User: How does this starting nanobody sit on its target, acyl-coenzyme A thioesterase THEM4?

Target: MGFMDYEDDQMCFVCGKQNADGLHLHFEMIGDDRIRTEFTPPKRFQGWKDILHGGIIATILDEVMVNGAYLRNIHAVTTKLEMRLRRPAAIGARLIFYGQIIKQDTRTVTTKAWAEQEDGTIVAEATGLLMKV

Starting design: EVQLQESGGGLVQAGGSLRLSCAASGSIAKYGLVGWYRQAPGKQREVVAVINSGGGTLYVDSVKGRFTISRDNAKNTVYLQMNSLKPEDTAVYYCNVRRFDDGVKQEWGKGTLVTVSS

Folding the sequences together gives this model.
Amino acid sequence: MGFMDYEDDQMCFVCGKQNADGLHLHFEMIGDDRIRTEFTPPKRFQGWKDILHGGIIATILDEVMVNGAYLRNIHAVTTKLEMRLRRPAAIGARLIFYGQIIKQDTRTVTTKAWAEQEDGTIVAEATGLLMKV
Amino acid sequence: EVQLQESGGGLVQAGGSLRLSCAASGSIAKYGLVGWYRQAPGKQREVVAVINSGGGTLYVDSVKGRFTISRDNAKNTVYLQMNSLKPEDTAVYYCNVRRFDDGVKQEWGKGTLVTVSS
Repeated sequence: MGFMDYEDDQMCFVCGKQNADGLHLHFEMIGDDRIRTEFTPPKRFQGWKDILHGGIIATILDEVMVNGAYLRNIHAVTTKLEMRLRRPAAIGARLIFYGQIIKQDTRTVTTKAWAEQEDGTIVAEATGLLMKV
Repeated sequence: EVQLQESGGGLVQAGGSLRLSCAASGSIAKYGLVGWYRQAPGKQREVVAVINSGGGTLYVDSVKGRFTISRDNAKNTVYLQMNSLKPEDTAVYYCNVRRFDDGVKQEWGKGTLVTVSS
């Protein structure tokens, strides 16, 4: 079985504590089906002037979905990610990300996630299909 | 969509307690995440506490151990028990309900004022 194993070496861009260039986000559980994290975007992650790059939002949305499964001892990889960016997210403004497991089958996990401003305004949302490994 | 009405706000001395209620005009059972937000004078609205449909809760650090969120789906009501109140808890408190359908759907209450005097 060559390199089929998925290994966490603490170098994840979002949560890995060994990745000096990573975001180092901390995740908290809400019950057994939801996860939450916070991120205040620094200037170096901008796309257009003072607007957080949408790709960074997508990266964090993917991670809340995968990490939500991982913290429940479900090891899975993303096979499908669909995201909608609803509003620009400002550099320096704190964002809150939520992830939720919607259902599990023998081989898959269906997840949803969103990002909001501190005041509760939704800036992005996503759905994900994860394959158990 | 449901309409939300908060009650239970008012003036209280520091160290006191208040219980906020949020009555919904219809079922809240389908709203998987429910919460309380607050907006202090001159500040942006911020999350205070959230509770999911399974009863899991999360609180911001400034209110942990003092505030308790609960939901009663049978009565379509959300509560926030606030103990050991501090002047910095002075704010308008808003109830919020959320569900993920084809996108995130949410409803806000109109808010109830809590004033904590020193």

Reply: It lies across the target's strands and adjoining loops. With each chain numbered sequentially, binder L33, F100 and V104 surround target W114, while binder Y37 and R98 engage target E116. The complexes are models, and every outcome is predicted from them rather than measured. Each round mutates the best binder so far, the parent.

User: Binder G32's backbone hydrogen-bonds to target R34, R98 salt-bridges target E116, and F100 rests on target K112, W114 and E125. What's the binding outcome of G32→Q, R98→Y and F100→D?

Reply: A large predicted reduction, with no reliable placement. Losing the salt bridge and aromatic packing could both contribute.

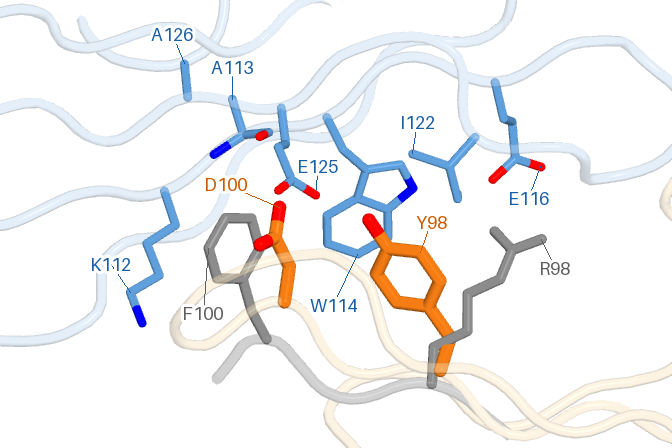
F100→D and R98→Y on the parent's pose near target K112, W114 and E116, with old side chains gray, new ones orange and target residues blue. Throughout, dashed lines are the polar contacts of just the one model drawn; the discussion ignores those that don't recur across predictions.

User: Binder G32 bonds to target R34, and G56 grazes target I30 and G31. Would G32→E with G56→D disrupt binding?

Reply: Yes, modeled binding weakens. E32 keeps the backbone bond and D56 presses against target I30 and G31, but binder N52 loses its hydrogen bond to target D33. Added negative charge may suit this acidic loop poorly.

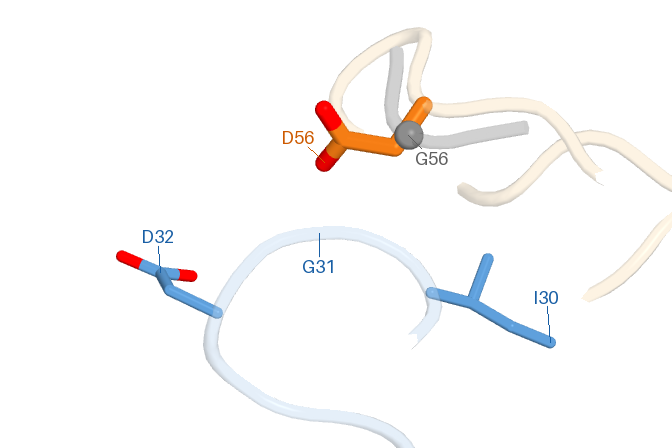
G56→D beside target I30, G31 and D32.

User: Binder N52 hydrogen-bonds to target I30 and D33, while V104 contacts target W114, I122 and E125. Give me a call on N52→S with V104→I: keep, cut, or indifferent?

Reply: Keep; predicted binding improves, making this the parent. S52 trades its bonds for contact with target R34. I104 adds packing against target E125 and a backbone bond to target R86. Isoleucine may fill the site better, though neither mutation is tested alone.

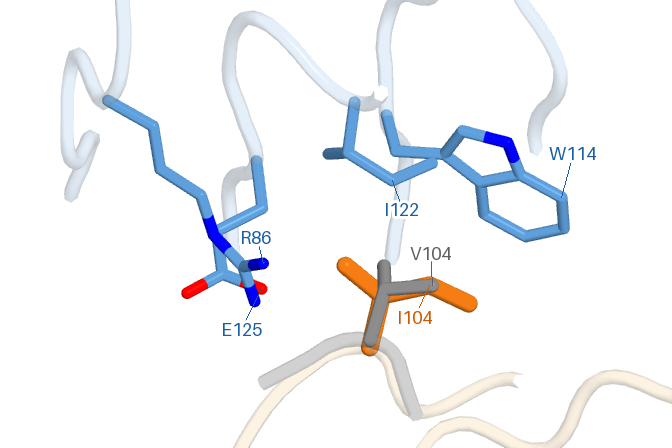
V104→I among target R86, W114, I122 and E125.

User: Binder R98 touches target W114, pairs with E116 and bonds to G120's backbone. What happens to binding with R98→L?

Reply: It is expected to get much weaker, and no convincing pose emerges. Leucine cannot form the salt bridge, a likely anchor.

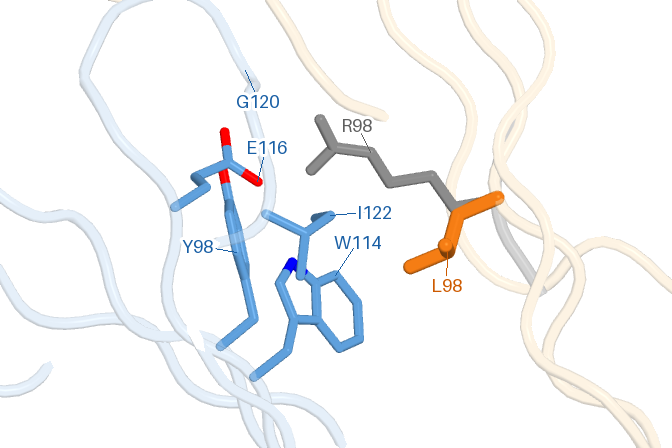
R98→L on the parent's pose, near target W114, E116 and G120.

User: Binder G56 skims target I30, L58 meets target E28, I30 and R36, and F100 covers the patch around target W114. If we make G56→F, L58→H and F100→N, do we lose affinity?

Reply: Yes, predicted affinity falls sharply, leaving the placement uncertain. Crowding at 56 or lost hydrophobic packing could be responsible.

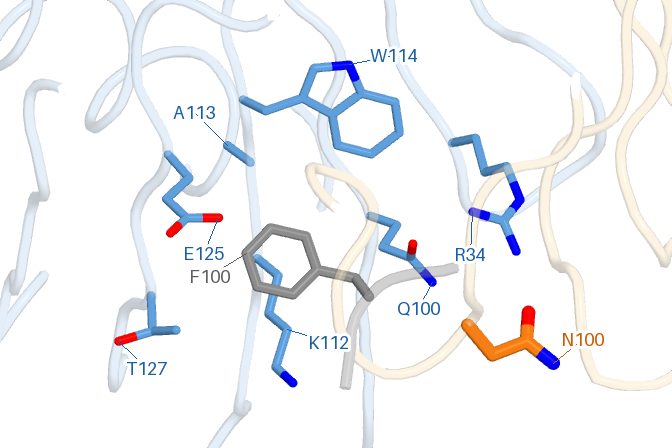
F100→N on the parent's pose, near target K112, W114 and E125.

User: Binder D101's backbone bonds to target K112. What's the binding outcome of D101→V?

Reply: A steep computed reduction, without a trustworthy pose. A backbone contact doesn't explain that; perhaps aspartate shapes CDR3 or complements the lysine's charge.

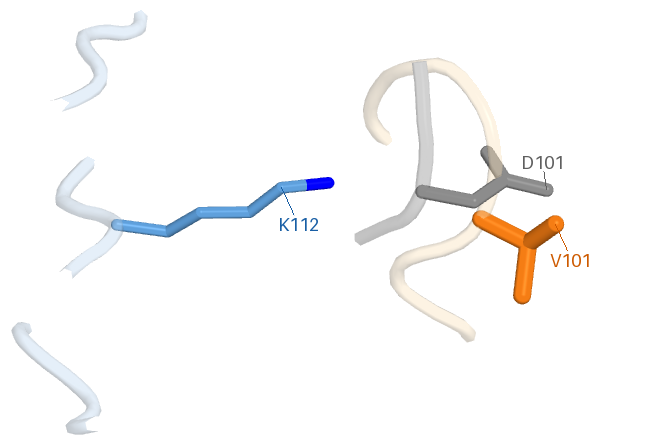
D101→V beside target K112.

User: Binder G56 only brushes target I30 and G31. Would G56→E disrupt binding?

Reply: Yes, severely in the prediction, with no dependable pose. Every variant replacing this glycine fares worse, suggesting tight space or a backbone shape that favors glycine.

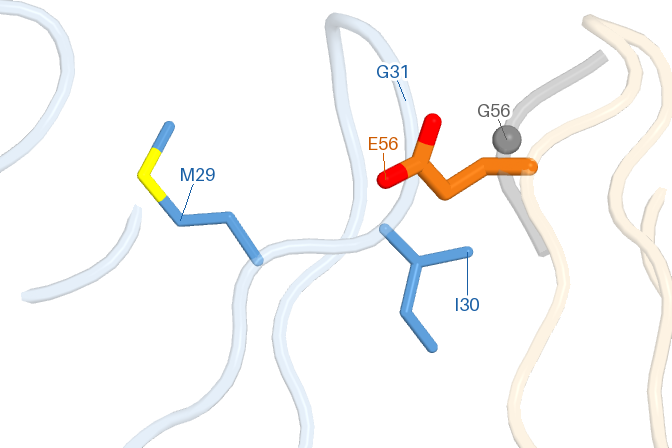
G56→E near target M29, I30 and G31.

User: Binder L33 nestles against target Y98 and W114. Keep, cut, or indifferent on L33→G?

Reply: Cut; modeled binding worsens greatly. G33 scarcely reaches target R34, binder R98 loses target W114, and binder F100 exchanges target E125 and T127 for Q100. Leucine apparently supports its neighbors' packing too.

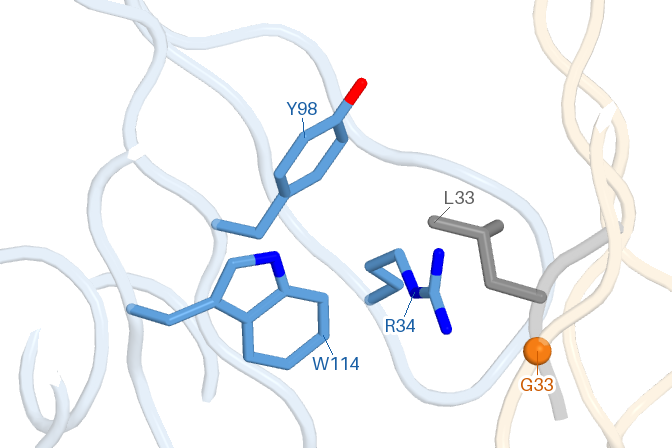
L33→G facing target R34, Y98 and W114.

User: Binder S52 touches target R34, T57 grazes target I30, and R98 engages target W114, E116 and G120. What happens if we go with S52→N, T57→A and R98→K?

Reply: Predicted binding improves, and all three carry forward. N52 regains its bonds to target I30 and D33, while A57 remains peripheral. K98 loses the bond to target G120 but keeps the packing and salt bridge, so positive charge seems sufficient there. Which mutation drives the gain is unresolved.

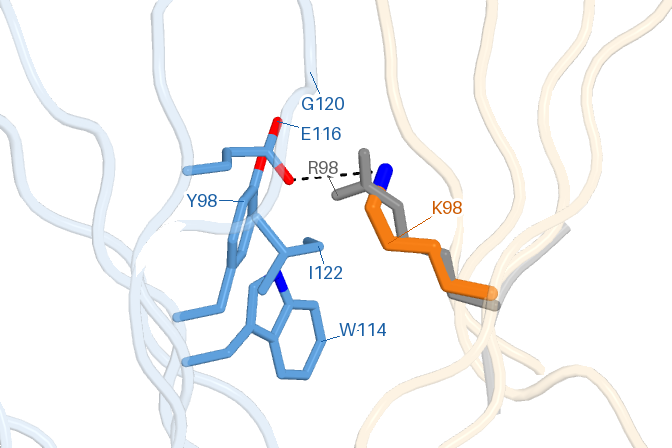
R98→K near target W114, E116 and G120.

User: Binder L58 lies against target E28, I30 and R36. If we make L58→V, do we lose affinity?

Reply: No, computed affinity is roughly unchanged. Valine reaches the same residues, and binder V47 gains contact with target I96. A smaller hydrophobe seems adequate, but the parent retains leucine.

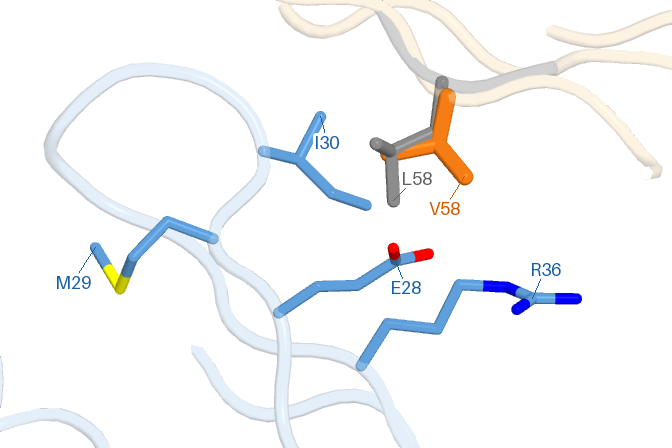
L58→V beside target E28, I30 and R36.

User: Binder F100 spans target K112, W114, E125 and T127; I104 contacts target R86, W114, I122 and E125. What's the outcome of F100→L with I104→V?

Reply: A reduction in predicted binding. L100 gains target Q100 but loses E125, T127 and the backbone bond to K112. V104 gives up target R86 and packing against E125. Both smaller side chains probably cover this surface less well.

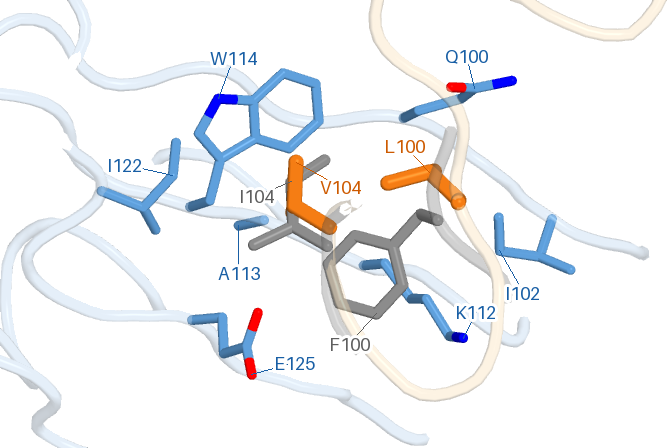
F100→L and I104→V around target K112, W114, I122 and E125.

User: Binder I104 and Q106 both touch target I122, and Q106 bonds to target G120's backbone. Would I104→M with Q106→D disrupt binding?

Reply: Yes, a major loss is predicted, with no settled pose. Flexible methionine may fit less snugly, or the shorter aspartate may miss that bond.

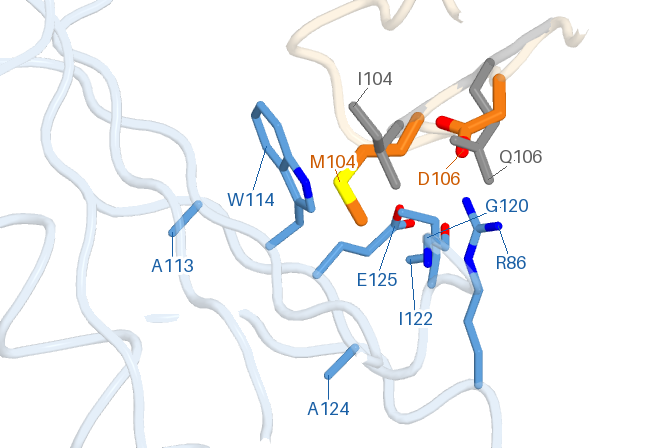
I104→M and Q106→D on the parent's pose, near target W114, G120 and I122.

User: Binder G103 lightly contacts target R86 and E125, and I104's backbone bonds to both. What's your call on G103→A with I104→P?

Reply: Cut; expected binding is far weaker and the placement unclear. Proline lacks a backbone amide hydrogen, and either mutation might distort the loop.

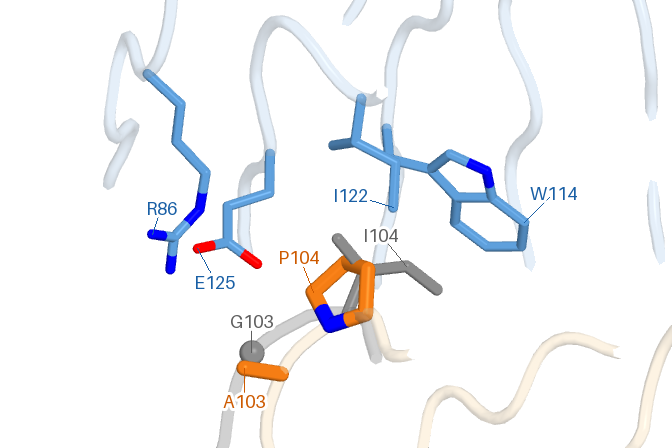
G103→A and I104→P near target R86, W114 and E125.

User: Binder N52 and L58 flank target I30, while F100 sits against target K112 and W114. What happens with N52→H, L58→K and F100→S?

Reply: Modeled binding gets much weaker, with no credible pose. Losing phenylalanine's ring is one plausible cause, but the effects can't be separated.

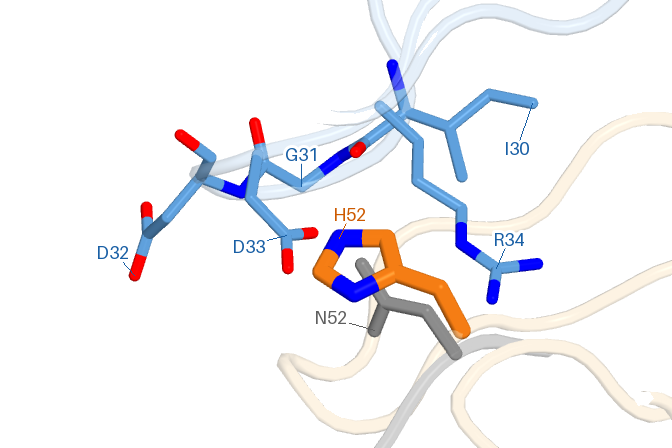
N52→H beside target I30, D33 and R34.

User: Binder F100 reaches from target K112 and W114 to E125 and T127. If we make F100→V alone, do we lose affinity?

Reply: Yes, predicted affinity falls. Valine keeps target K112 and W114 and adds I102, but misses E125 and T127. Its backbone bond to target K112 disappears as binder D102 gains one. The broad ring probably bridges these strands better.

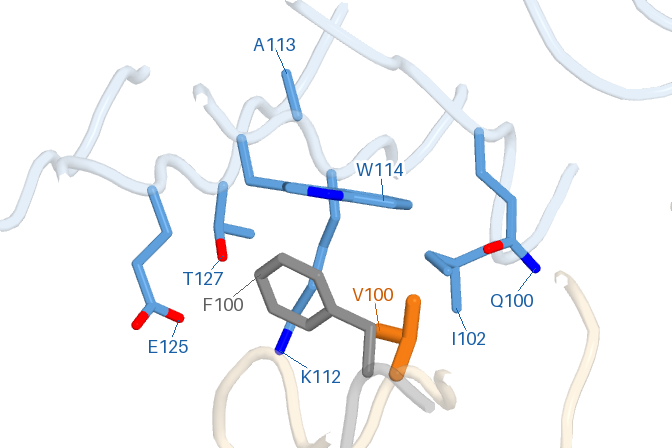
F100→V among target I102, K112, W114, E125 and T127.

User: Binder L58 still rests on target E28, I30 and R36. What's the binding outcome of L58→Y?

Reply: A predicted improvement, giving a new parent. Tyrosine keeps those contacts and hydrogen-bonds to target R36, although binder N52 loses its packing against target I30. A ring bearing a hydroxyl likely suits this partly hydrophobic, partly charged patch better than leucine or valine.

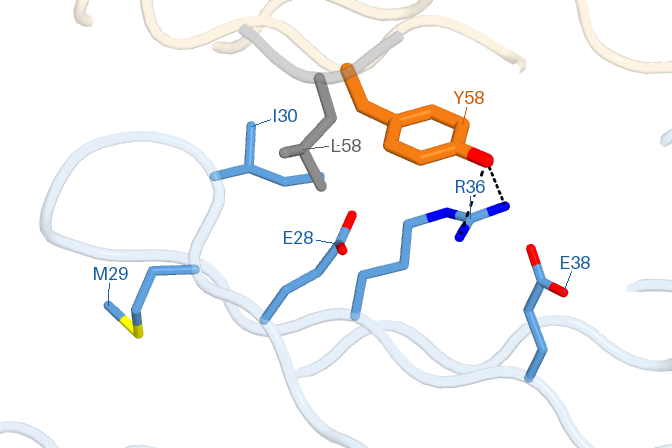
L58→Y against target E28, I30 and R36.

User: Binder L33 contacts target R34, Y98 and W114. Would L33→P disrupt binding?

Reply: Yes, computed binding drops sharply. Proline misses target Y98, and binder G32 loses its bond to target R34. Binder F100 gains target Q100 and I102 but loses its bond to K112. As with glycine, removing leucine seems to unsettle neighboring contacts.

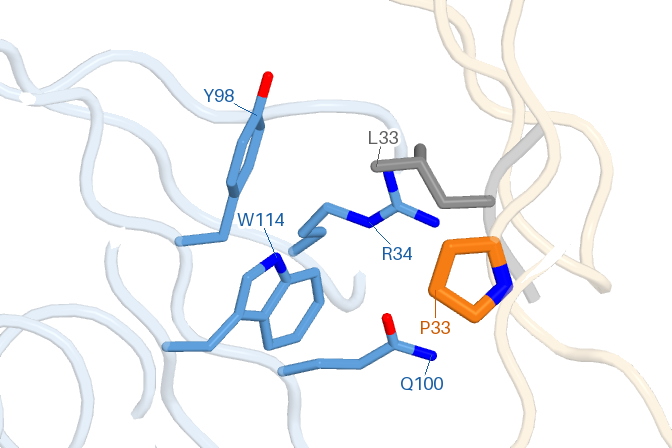
L33→P near target R34, Y98 and W114.

User: Which design is best overall?

Reply: The best predicted design is: EVQLQESGGGLVQAGGSLRLSCAASGSIAKYGLVGWYRQAPGKQREVVAVINSGGGAYYVDSVKGRFTISRDNAKNTVYLQMNSLKPEDTAVYYCNVKRFDDGIKQEWGKGTLVTVSS

It carries T57→A, L58→Y, R98→K and V104→I, has a confidently modeled interface, and is expected to bind far better than the start.

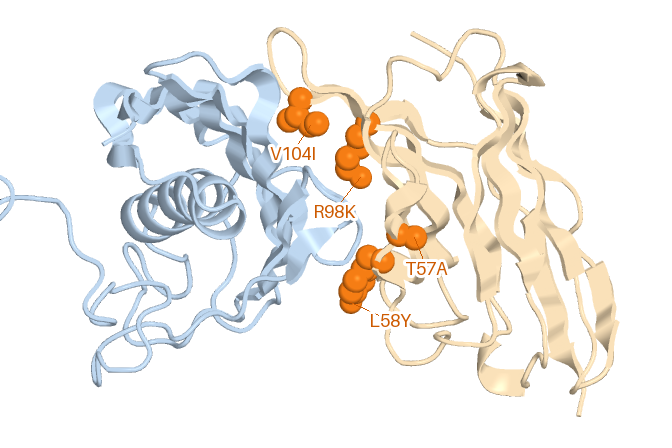
The final complex, with target pale blue, binder pale orange and side chains that differ from the start as orange spheres.

User: What does this target want from a binder?

Reply: The predictions favor hydrophobic cover around target W114, supplied by binder L33, F100 and I104, plus a positive side chain at binder 98 facing target E116. Around target I30, they favor binder Y58, which both packs and hydrogen-bonds, with N52 providing polar contacts. Binder Y37, R45, Q106 and W108 hold the region around target D119 and G120, though none is tested alone.

On the binder, the models argue for retaining G56 and D101, and against shrinking 33 or 100, neutralizing 98, or placing proline amid the backbone hydrogen bonds.